# Tuning a nanobody against a clostridial DUF2922 protein

The target is a DUF2922 domain-containing protein from Clostridia, possibly just one domain of it. The site spans a helix, nearby strands and loops, and mixes charged side chains with small polar and hydrophobic ones.

Target sequence: MEYSLSMTFVTETGDKVSMTVSGVKSDITKSEVSALMDTIIAKDVFLSKNGSLTAKYTAQLTQREVTKFDLQ

Starting nanobody: QVQLVESGGALVQPGGSLRLSCAASGFTFSTSYMRWYRQAPGKEREWVAGISPGGDAISYEDSVKGRFTISRDDARNTVYLQMNSLKPEDTAVYYCAAIVRSPGNPYLASKYWGQGTQVTVSS

Folding the sequences together gives this model.
């Protein structure tokens, strides 16, 4: 059972760019997600031709749950 | 009018310390991301440190971690860079930059630059 966090940012050119982090905790809060996104924006990571990240747009937490049936 | 003015650059010996200041005006400082960059002679400008609105999120370039500290004083519209254990390779012009949000659109922002302050680390 694994949780993935998808974070979408706005760039200097107005484009949207997303990043996904696997293996985040199941009880990650809005405050923790916002702080992580703020840390990423504070860092000038050149991700594309669109320039620096300038704003938070959205984020979503996705859970994948697999139930296996043992059918011998 | 957005204005960023850096100060505090000086000549110091290796191992020394400096505190840089960047005084901001003409925009809402408290909602802006602030960053420090530097440009050494003959090199491209590189990111050094950044701080989020409210000061809760801080990031550093690897070569300055543990030696440099970025902070902000929202009451004085000022961001600081405390530089300790300075090395000759820290010699550069240091620039302040602001990510300034557009009034009325939380998804639009512009980047503004200061004029820079010279830091020289030499015996």

All structures and binding effects described here are inferred by computation, not observed in experiments. Residues are numbered sequentially along each chain, without an antibody numbering scheme.

At the start, the binder's CDR1 and CDR2 loops meet the target helix from Asp38 to Ala42. Its framework residues Tyr37 and Trp47 lie against target Asp44, while CDR3 reaches target Val10, Glu12, Thr54 and Tyr57. Each mutant is compared with the parent sequence, meaning the best design so far.

## 1. What does A109L+K111Y do in CDR3?

Predicted binding is reduced. In the parent sequence, Ala109 rests on target Thr54, while Lys111 forms a salt bridge with target Glu12 and a hydrogen bond with target Ser52. Both replacements are bulky, but the mutant cannot be placed reliably, and neither change can be blamed alone.

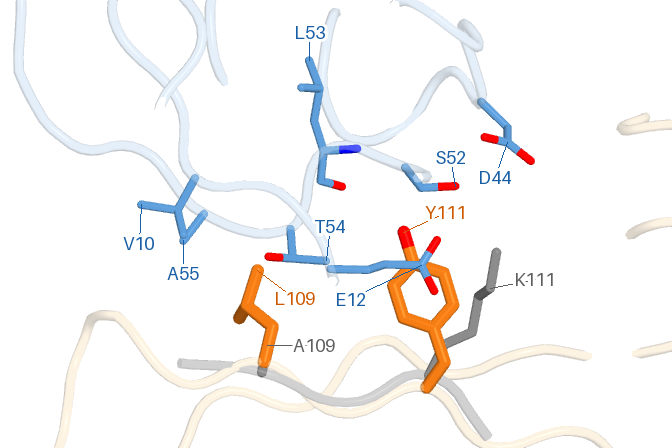
A109L+K111Y is overlaid on the parent pose, with old side chains gray, new ones orange and target residues, including Glu12, Ser52 and Thr54, blue. The close-ups each come from a single predicted structure, whose polar contacts are dashed; only those that persist from model to model count as bonds in the text.

## 2. How does A57K fare beside the helix?

The mutant is predicted to bind more weakly. Binder Ala57, in CDR2, sits against target Asp38 and Thr39. Lysine might seem a natural partner for the aspartate, but no dependable pose emerges, so the contacts leave the loss unexplained.

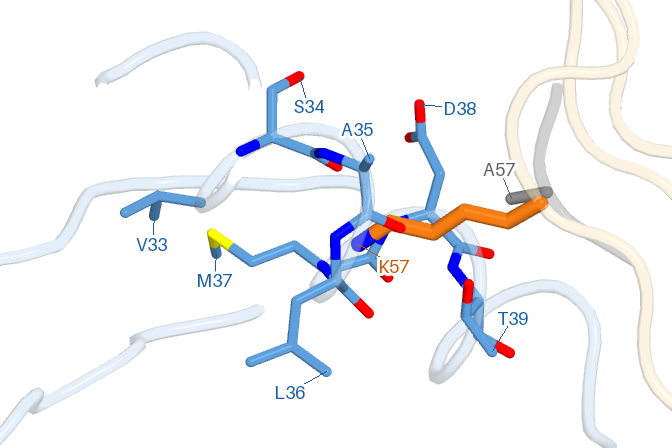
A57K is overlaid on the parent pose near target Ala35, Asp38 and Thr39.

## 3. What happens when Y33M+Y107L replaces two tyrosines?

The modelled interface deteriorates. Binder Tyr33, in CDR1, hydrogen-bonds to target Asp38 and leans on Ile41, while binder Tyr107, in CDR3, touches target Val10 and Tyr57. The replacements are hydrophobic but lack rings and hydroxyls. Either loss could matter, and the new binding geometry is uncertain.

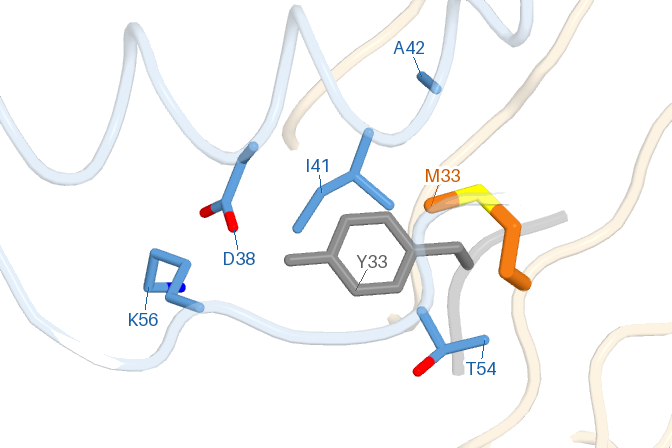
Y33M is shown with target Asp38, Ile41 and Ala42.

## 4. How does S52R affect the complex?

It is predicted to destabilize the complex. Binder Ser52 is a small CDR2 residue lying against target Asp38. Arginine offers a complementary charge but may be too large for the space, a guess that the unreliable pose cannot confirm.

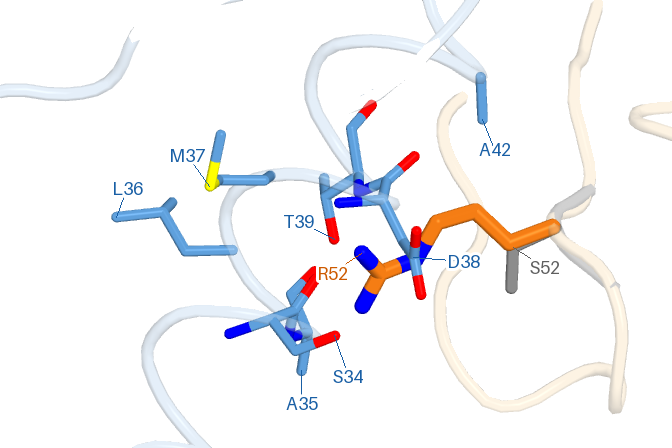
S52R is superimposed on the parent pose beside target Ala35, Asp38 and Thr39.

## 5. What follows from L108R in CDR3?

Predicted binding is improved, and L108R joins the parent sequence. Neither leucine nor arginine touches the target consistently at this stage, and neighbouring binder Tyr107 loses its contact with target Val10. The contacts therefore do not explain the gain, although a positive charge may suit a site with several acidic residues.

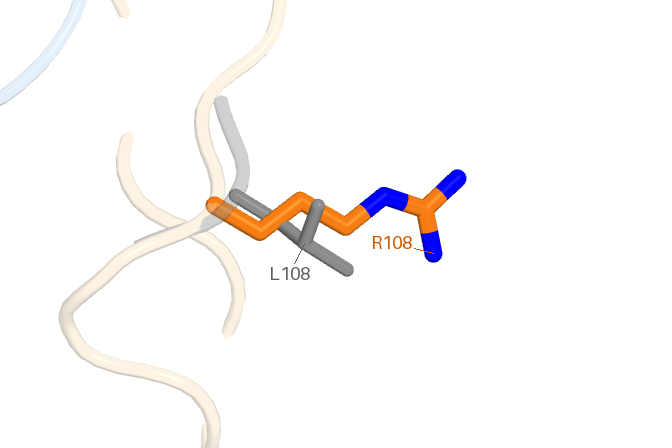
L108R is shown with no target residue near enough to draw.

## 6. What does Y107N do next door?

This mutant is inferior by the score. Binder Asn107 still touches target Tyr57, as the tyrosine does in the parent sequence. A small polar amide probably makes a poorer partner for that aromatic ring, so keeping a contact need not preserve its value.

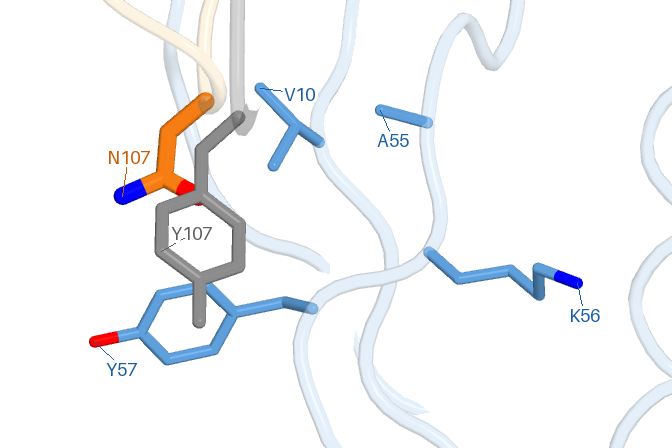
Y107N appears with target Val10, Lys56 and Tyr57.

## 7. How does R35L+K111D alter binding?

The mutant is predicted to bind far more weakly, and its placement is uncertain. Binder Arg35, in CDR1, forms a salt bridge with target Asp44 and hydrogen-bonds to target Ser52 and the backbones of Ile41 and Leu53. Binder Lys111 now pairs with both target Glu12 and Asp44. Leucine cannot supply arginine's polar bonds, and aspartate brings like charges together, so both changes could contribute.

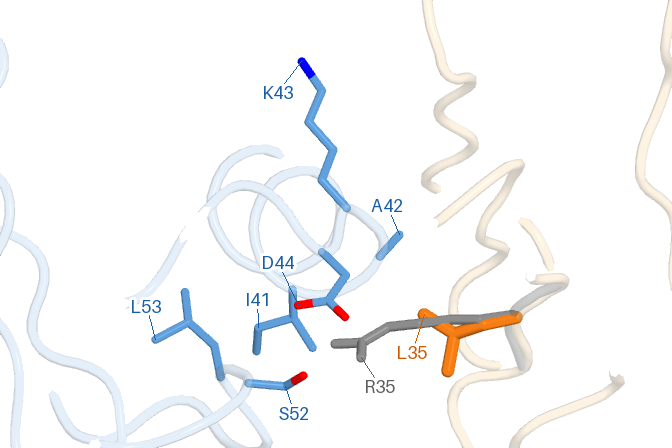
R35L is overlaid on the parent pose among target Ile41, Asp44, Ser52 and Leu53.

## 8. What does A57R bring to CDR2?

Predicted binding is essentially unchanged, and the parent sequence keeps alanine. Binder Arg57 retains the contacts with target Asp38 and Thr39 and also reaches Ala35, but forms no salt bridge. Since arginine is tolerated, length and positive charge alone cannot explain the earlier lysine result.

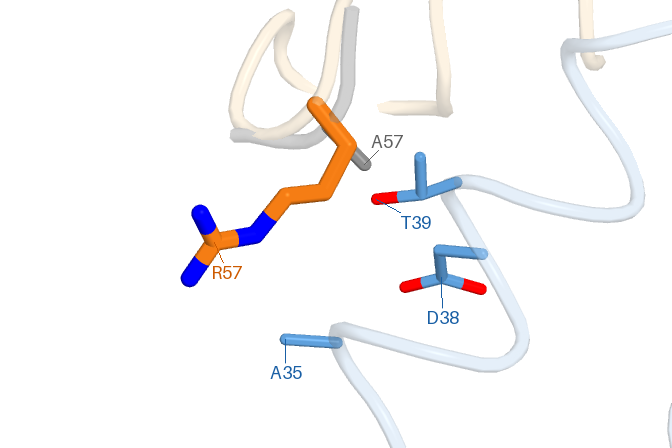
A57R is shown beside target Ala35, Asp38 and Thr39.

## 9. How do the leucines of A57L+Y107L fare?

The modelled interface deteriorates sharply, leaving no trustworthy pose. One change puts a branched side chain where binder Ala57 meets target Asp38 and Thr39, and the other removes the ring that meets target Tyr57. The result agrees with Y107N, but the two effects cannot be separated.

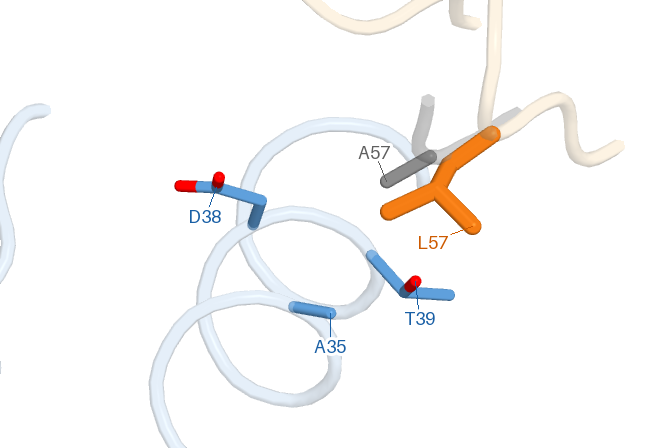
A57L appears with target Ala35, Asp38 and Thr39.

## 10. What does Y33M do on its own?

Predicted binding is reduced. Methionine cannot reproduce the hydrogen bond from binder Tyr33 to target Asp38, nor the flat surface it presents to Asp38 and Ile41. Although the mutant's pose is unresolved, this isolated change suggests that the hydroxyl, the ring or both are useful.

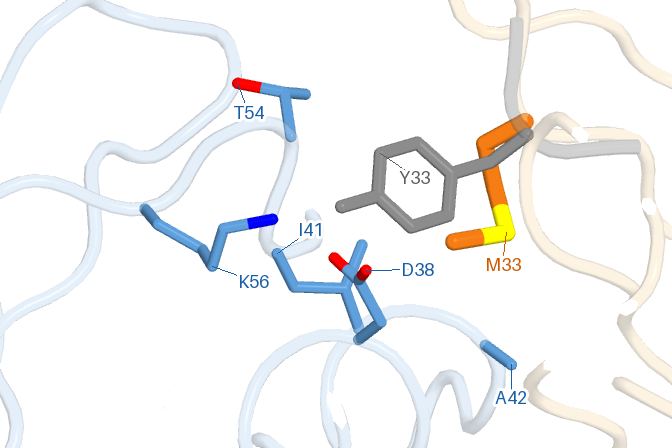
Y33M is drawn among target Asp38, Ile41, Ala42 and Thr54.

## 11. What is the effect of the added methyl in S59T?

Predicted binding stays about the same, so the change is not kept. Binder Ser59, in CDR2, hydrogen-bonds to the backbone of target Thr39 and touches Lys43. Threonine lies against both without that bond, and binder Tyr33 gains contact with target Ala42. Extra packing may offset the lost hydrogen bond.

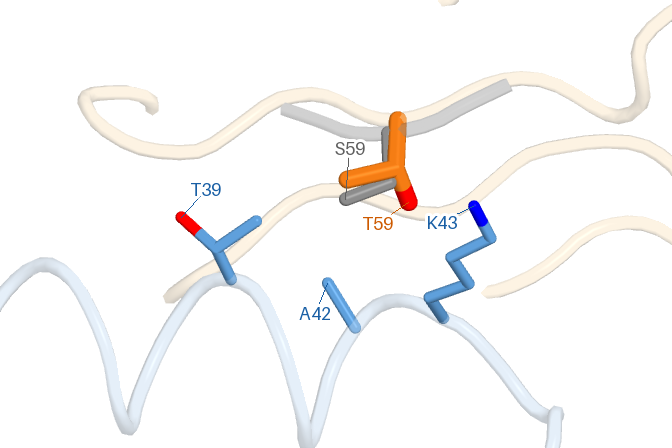
S59T is shown with target Thr39, Ala42 and Lys43.

## 12. How does the complex respond to G50I+Y107K?

The pair is predicted to destabilize it greatly. Binder Gly50, in CDR2, only grazes target Ala42, and isoleucine needs much more room. Lysine meanwhile replaces the binder's aromatic partner for target Tyr57. Without a reliable pose, crowding and lost ring packing both remain possible causes.

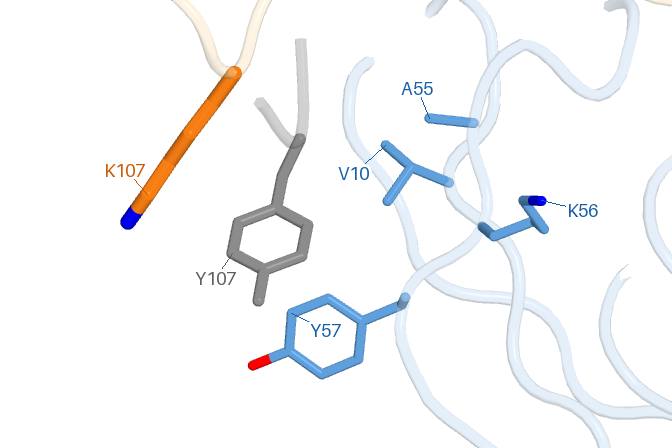
Y107K is superimposed on the parent pose near target Val10, Lys56 and Tyr57.

## 13. What about G50T alone?

The mutant is far inferior by the score and cannot be positioned with confidence. Binder Gly50 hardly touches target Ala42, yet even a modest side chain is costly. Glycine may leave room for the helix to approach, or help maintain the binder's local shape.

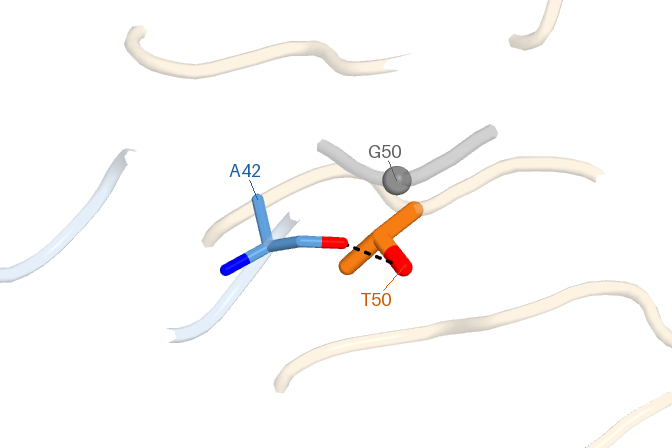
G50T is shown next to target Ala42.

## 14. What does Y33E+A57H do along the helix?

Predicted binding is greatly reduced. Binder Tyr33 and Ala57 both contact target Asp38 in the parent sequence. Glutamate replaces a hydrogen-bond donor with a negative charge, which plausibly repels that aspartate. The pose is uncertain, however, and histidine's share is unknown.

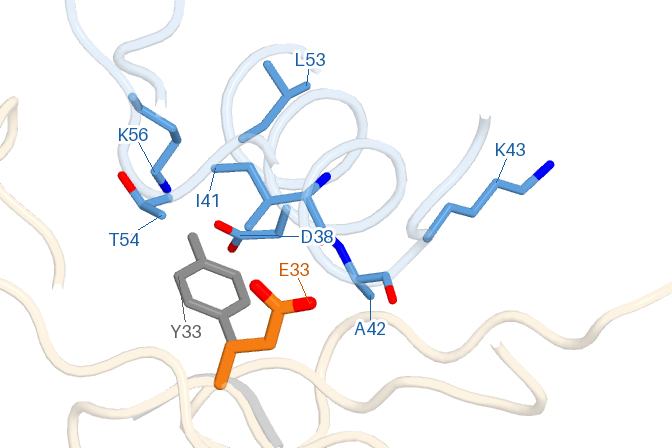
Y33E is overlaid on the parent pose near target Asp38, Ile41 and Ala42.

## 15. How does R35V+A57S compare with the parent sequence?

It is predicted to bind more weakly, with no dependable pose. Valine is too short and nonpolar to reproduce binder Arg35's bonds to target Ile41, Asp44, Ser52 and Leu53. Serine adds a hydroxyl near target Asp38 and Thr39. Losing the arginine is a plausible cause, though it is not tested alone.

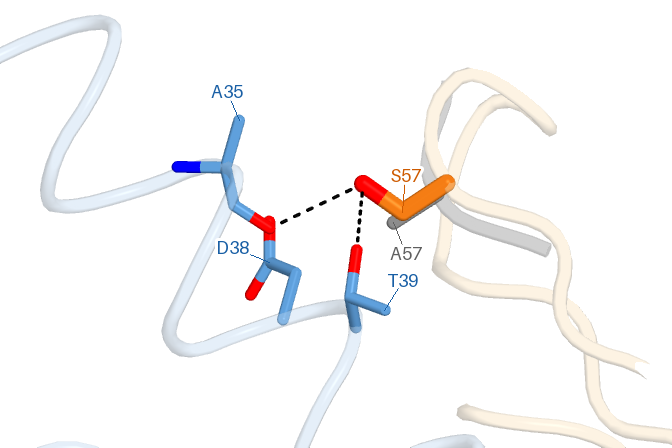
A57S is drawn beside target Ala35, Asp38 and Thr39.

## 16. What comes of R35W+S52N?

The modelled interface deteriorates. Tryptophan is large, but lacks binder Arg35's charge and its ability to donate several hydrogen bonds around target Asp44. Asparagine enlarges binder position 52 beside target Asp38. The mutant's geometry is unclear, and either change may contribute.

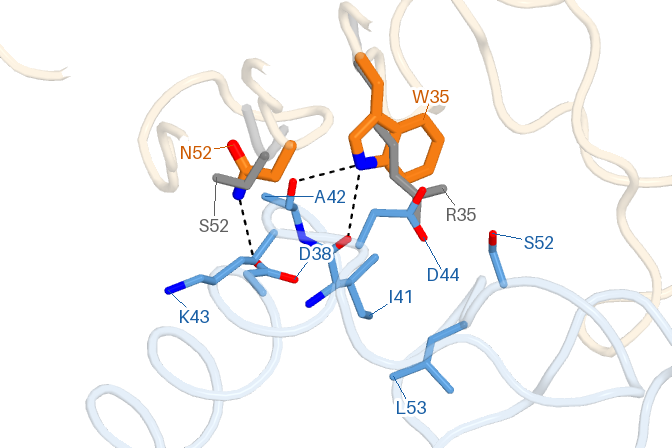
R35W+S52N is shown with target Asp38, Ile41, Asp44 and Ser52.

## 17. What happens with S59V+A109G?

The modelled interface improves, and both changes enter the parent sequence. Binder Val59 gives up serine's hydrogen bond but nestles against target Thr39, Ala42 and Lys43. Binder Gly109 only brushes target Glu12 and Thr54. Elsewhere, binder Tyr33 gains contact with target Ala42, while binder Arg35 loses its bond to target Leu53. Better nonpolar packing by valine is a reasonable explanation, but neither change is isolated.

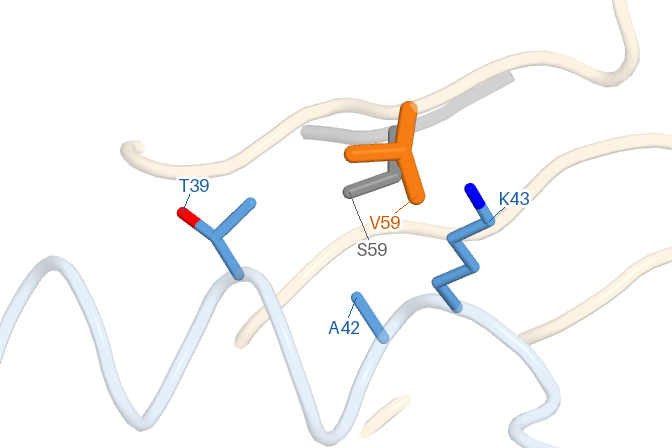
S59V appears with target Thr39, Ala42 and Lys43.

## 18. How does removing a charge with K111L play out?

The mutant is predicted to bind more tightly and becomes the parent sequence. Just before this change, binder Lys111 touches target Glu12 and hydrogen-bonds to target Ser52, but no longer forms a salt bridge. Leucine keeps only the Glu12 contact. Binder Arg35 regains its bond to target Leu53 and loses its salt bridge with Asp44. Leucine may cover the glutamate's carbon chain without the cost of partly burying an unpaired charge.

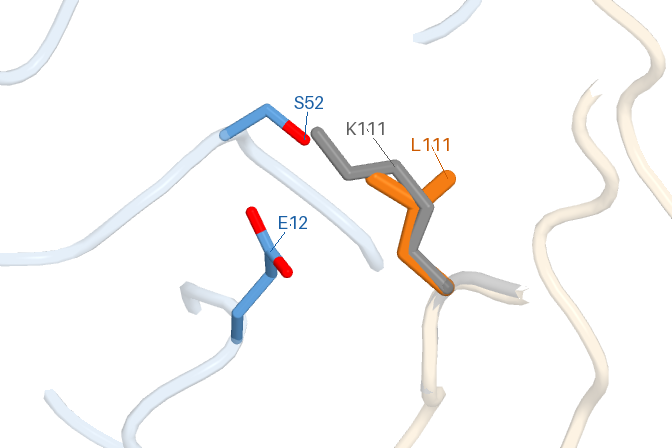
K111L is shown beside target Glu12 and Ser52.

## 19. What does G109A+S110Y do to CDR3's contacts?

The pair is predicted to stabilize the complex and is kept. Restoring binder Ala109 turns a glancing touch on target Thr54 back into packing. Neither serine nor tyrosine at binder position 110 makes a lasting target contact. The gain could come from alanine's methyl group, an effect of tyrosine on loop shape, or both.

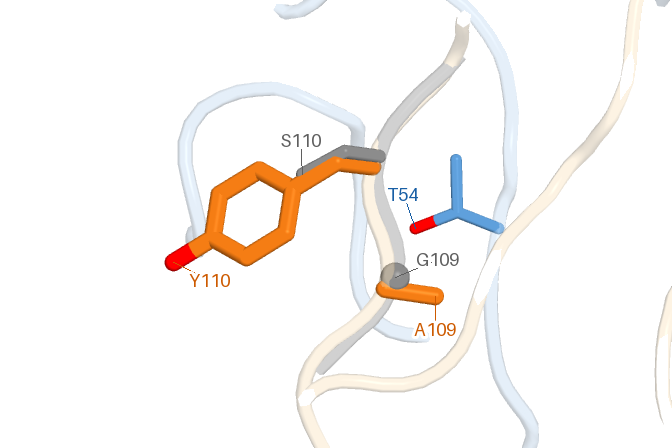
G109A+S110Y is shown with target Thr54.

## What does this target want from a binder?

The best design is mutant 19, which carries S59V+L108R+S110Y+K111L relative to the start. It is far superior to the starting nanobody by the score, and its interface is modelled with confidence.

Final sequence: QVQLVESGGALVQPGGSLRLSCAASGFTFSTSYMRWYRQAPGKEREWVAGISPGGDAIVYEDSVKGRFTISRDDARNTVYLQMNSLKPEDTAVYYCAAIVRSPGNPYRAYLYWGQGTQVTVSS

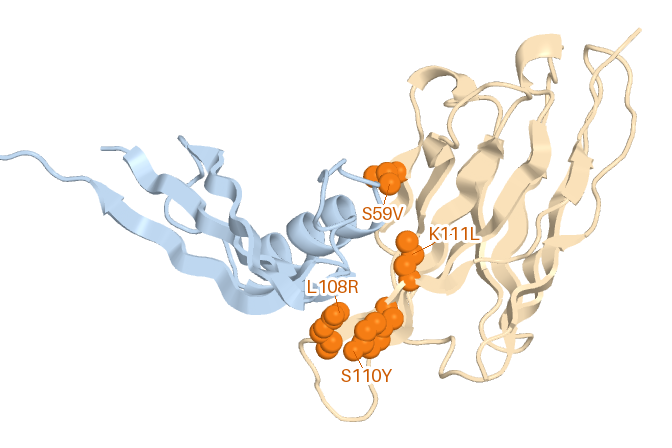
The whole final complex is shown with the target pale blue, the binder pale orange and side chains that differ from the start as orange spheres.

The predictions favor a polar core on the binder. Tyr33 supplies a ring and a hydroxyl for target Asp38, and Arg35 hydrogen-bonds to target Ile41, Ser52 and Leu53, although its importance is inferred only from paired changes. Binder Tyr37 bonds to target Asp44, Trp47 bonds to the backbone of target Ala42, and Ile99 rests on target Thr54, but none of these is varied.

Around that core, the predictions favor packing: binder Val59 against target Ala42 and Lys43, aromatic Tyr107 against target Tyr57, small Ala109 against target Thr54, and Leu111 against target Glu12. Arginine is preferred to leucine at binder position 108, and in the final model it bonds to the backbone of target Glu12 and touches Gly14.

The predictions argue against adding a side chain at binder Gly50, enlarging binder Ser52, or replacing binder Tyr33, Arg35 or Tyr107. Both mutants that put an acid near the target's acids fare much worse, though each carries a second change. At binder position 57, arginine is tolerated, but nothing tried surpasses alanine.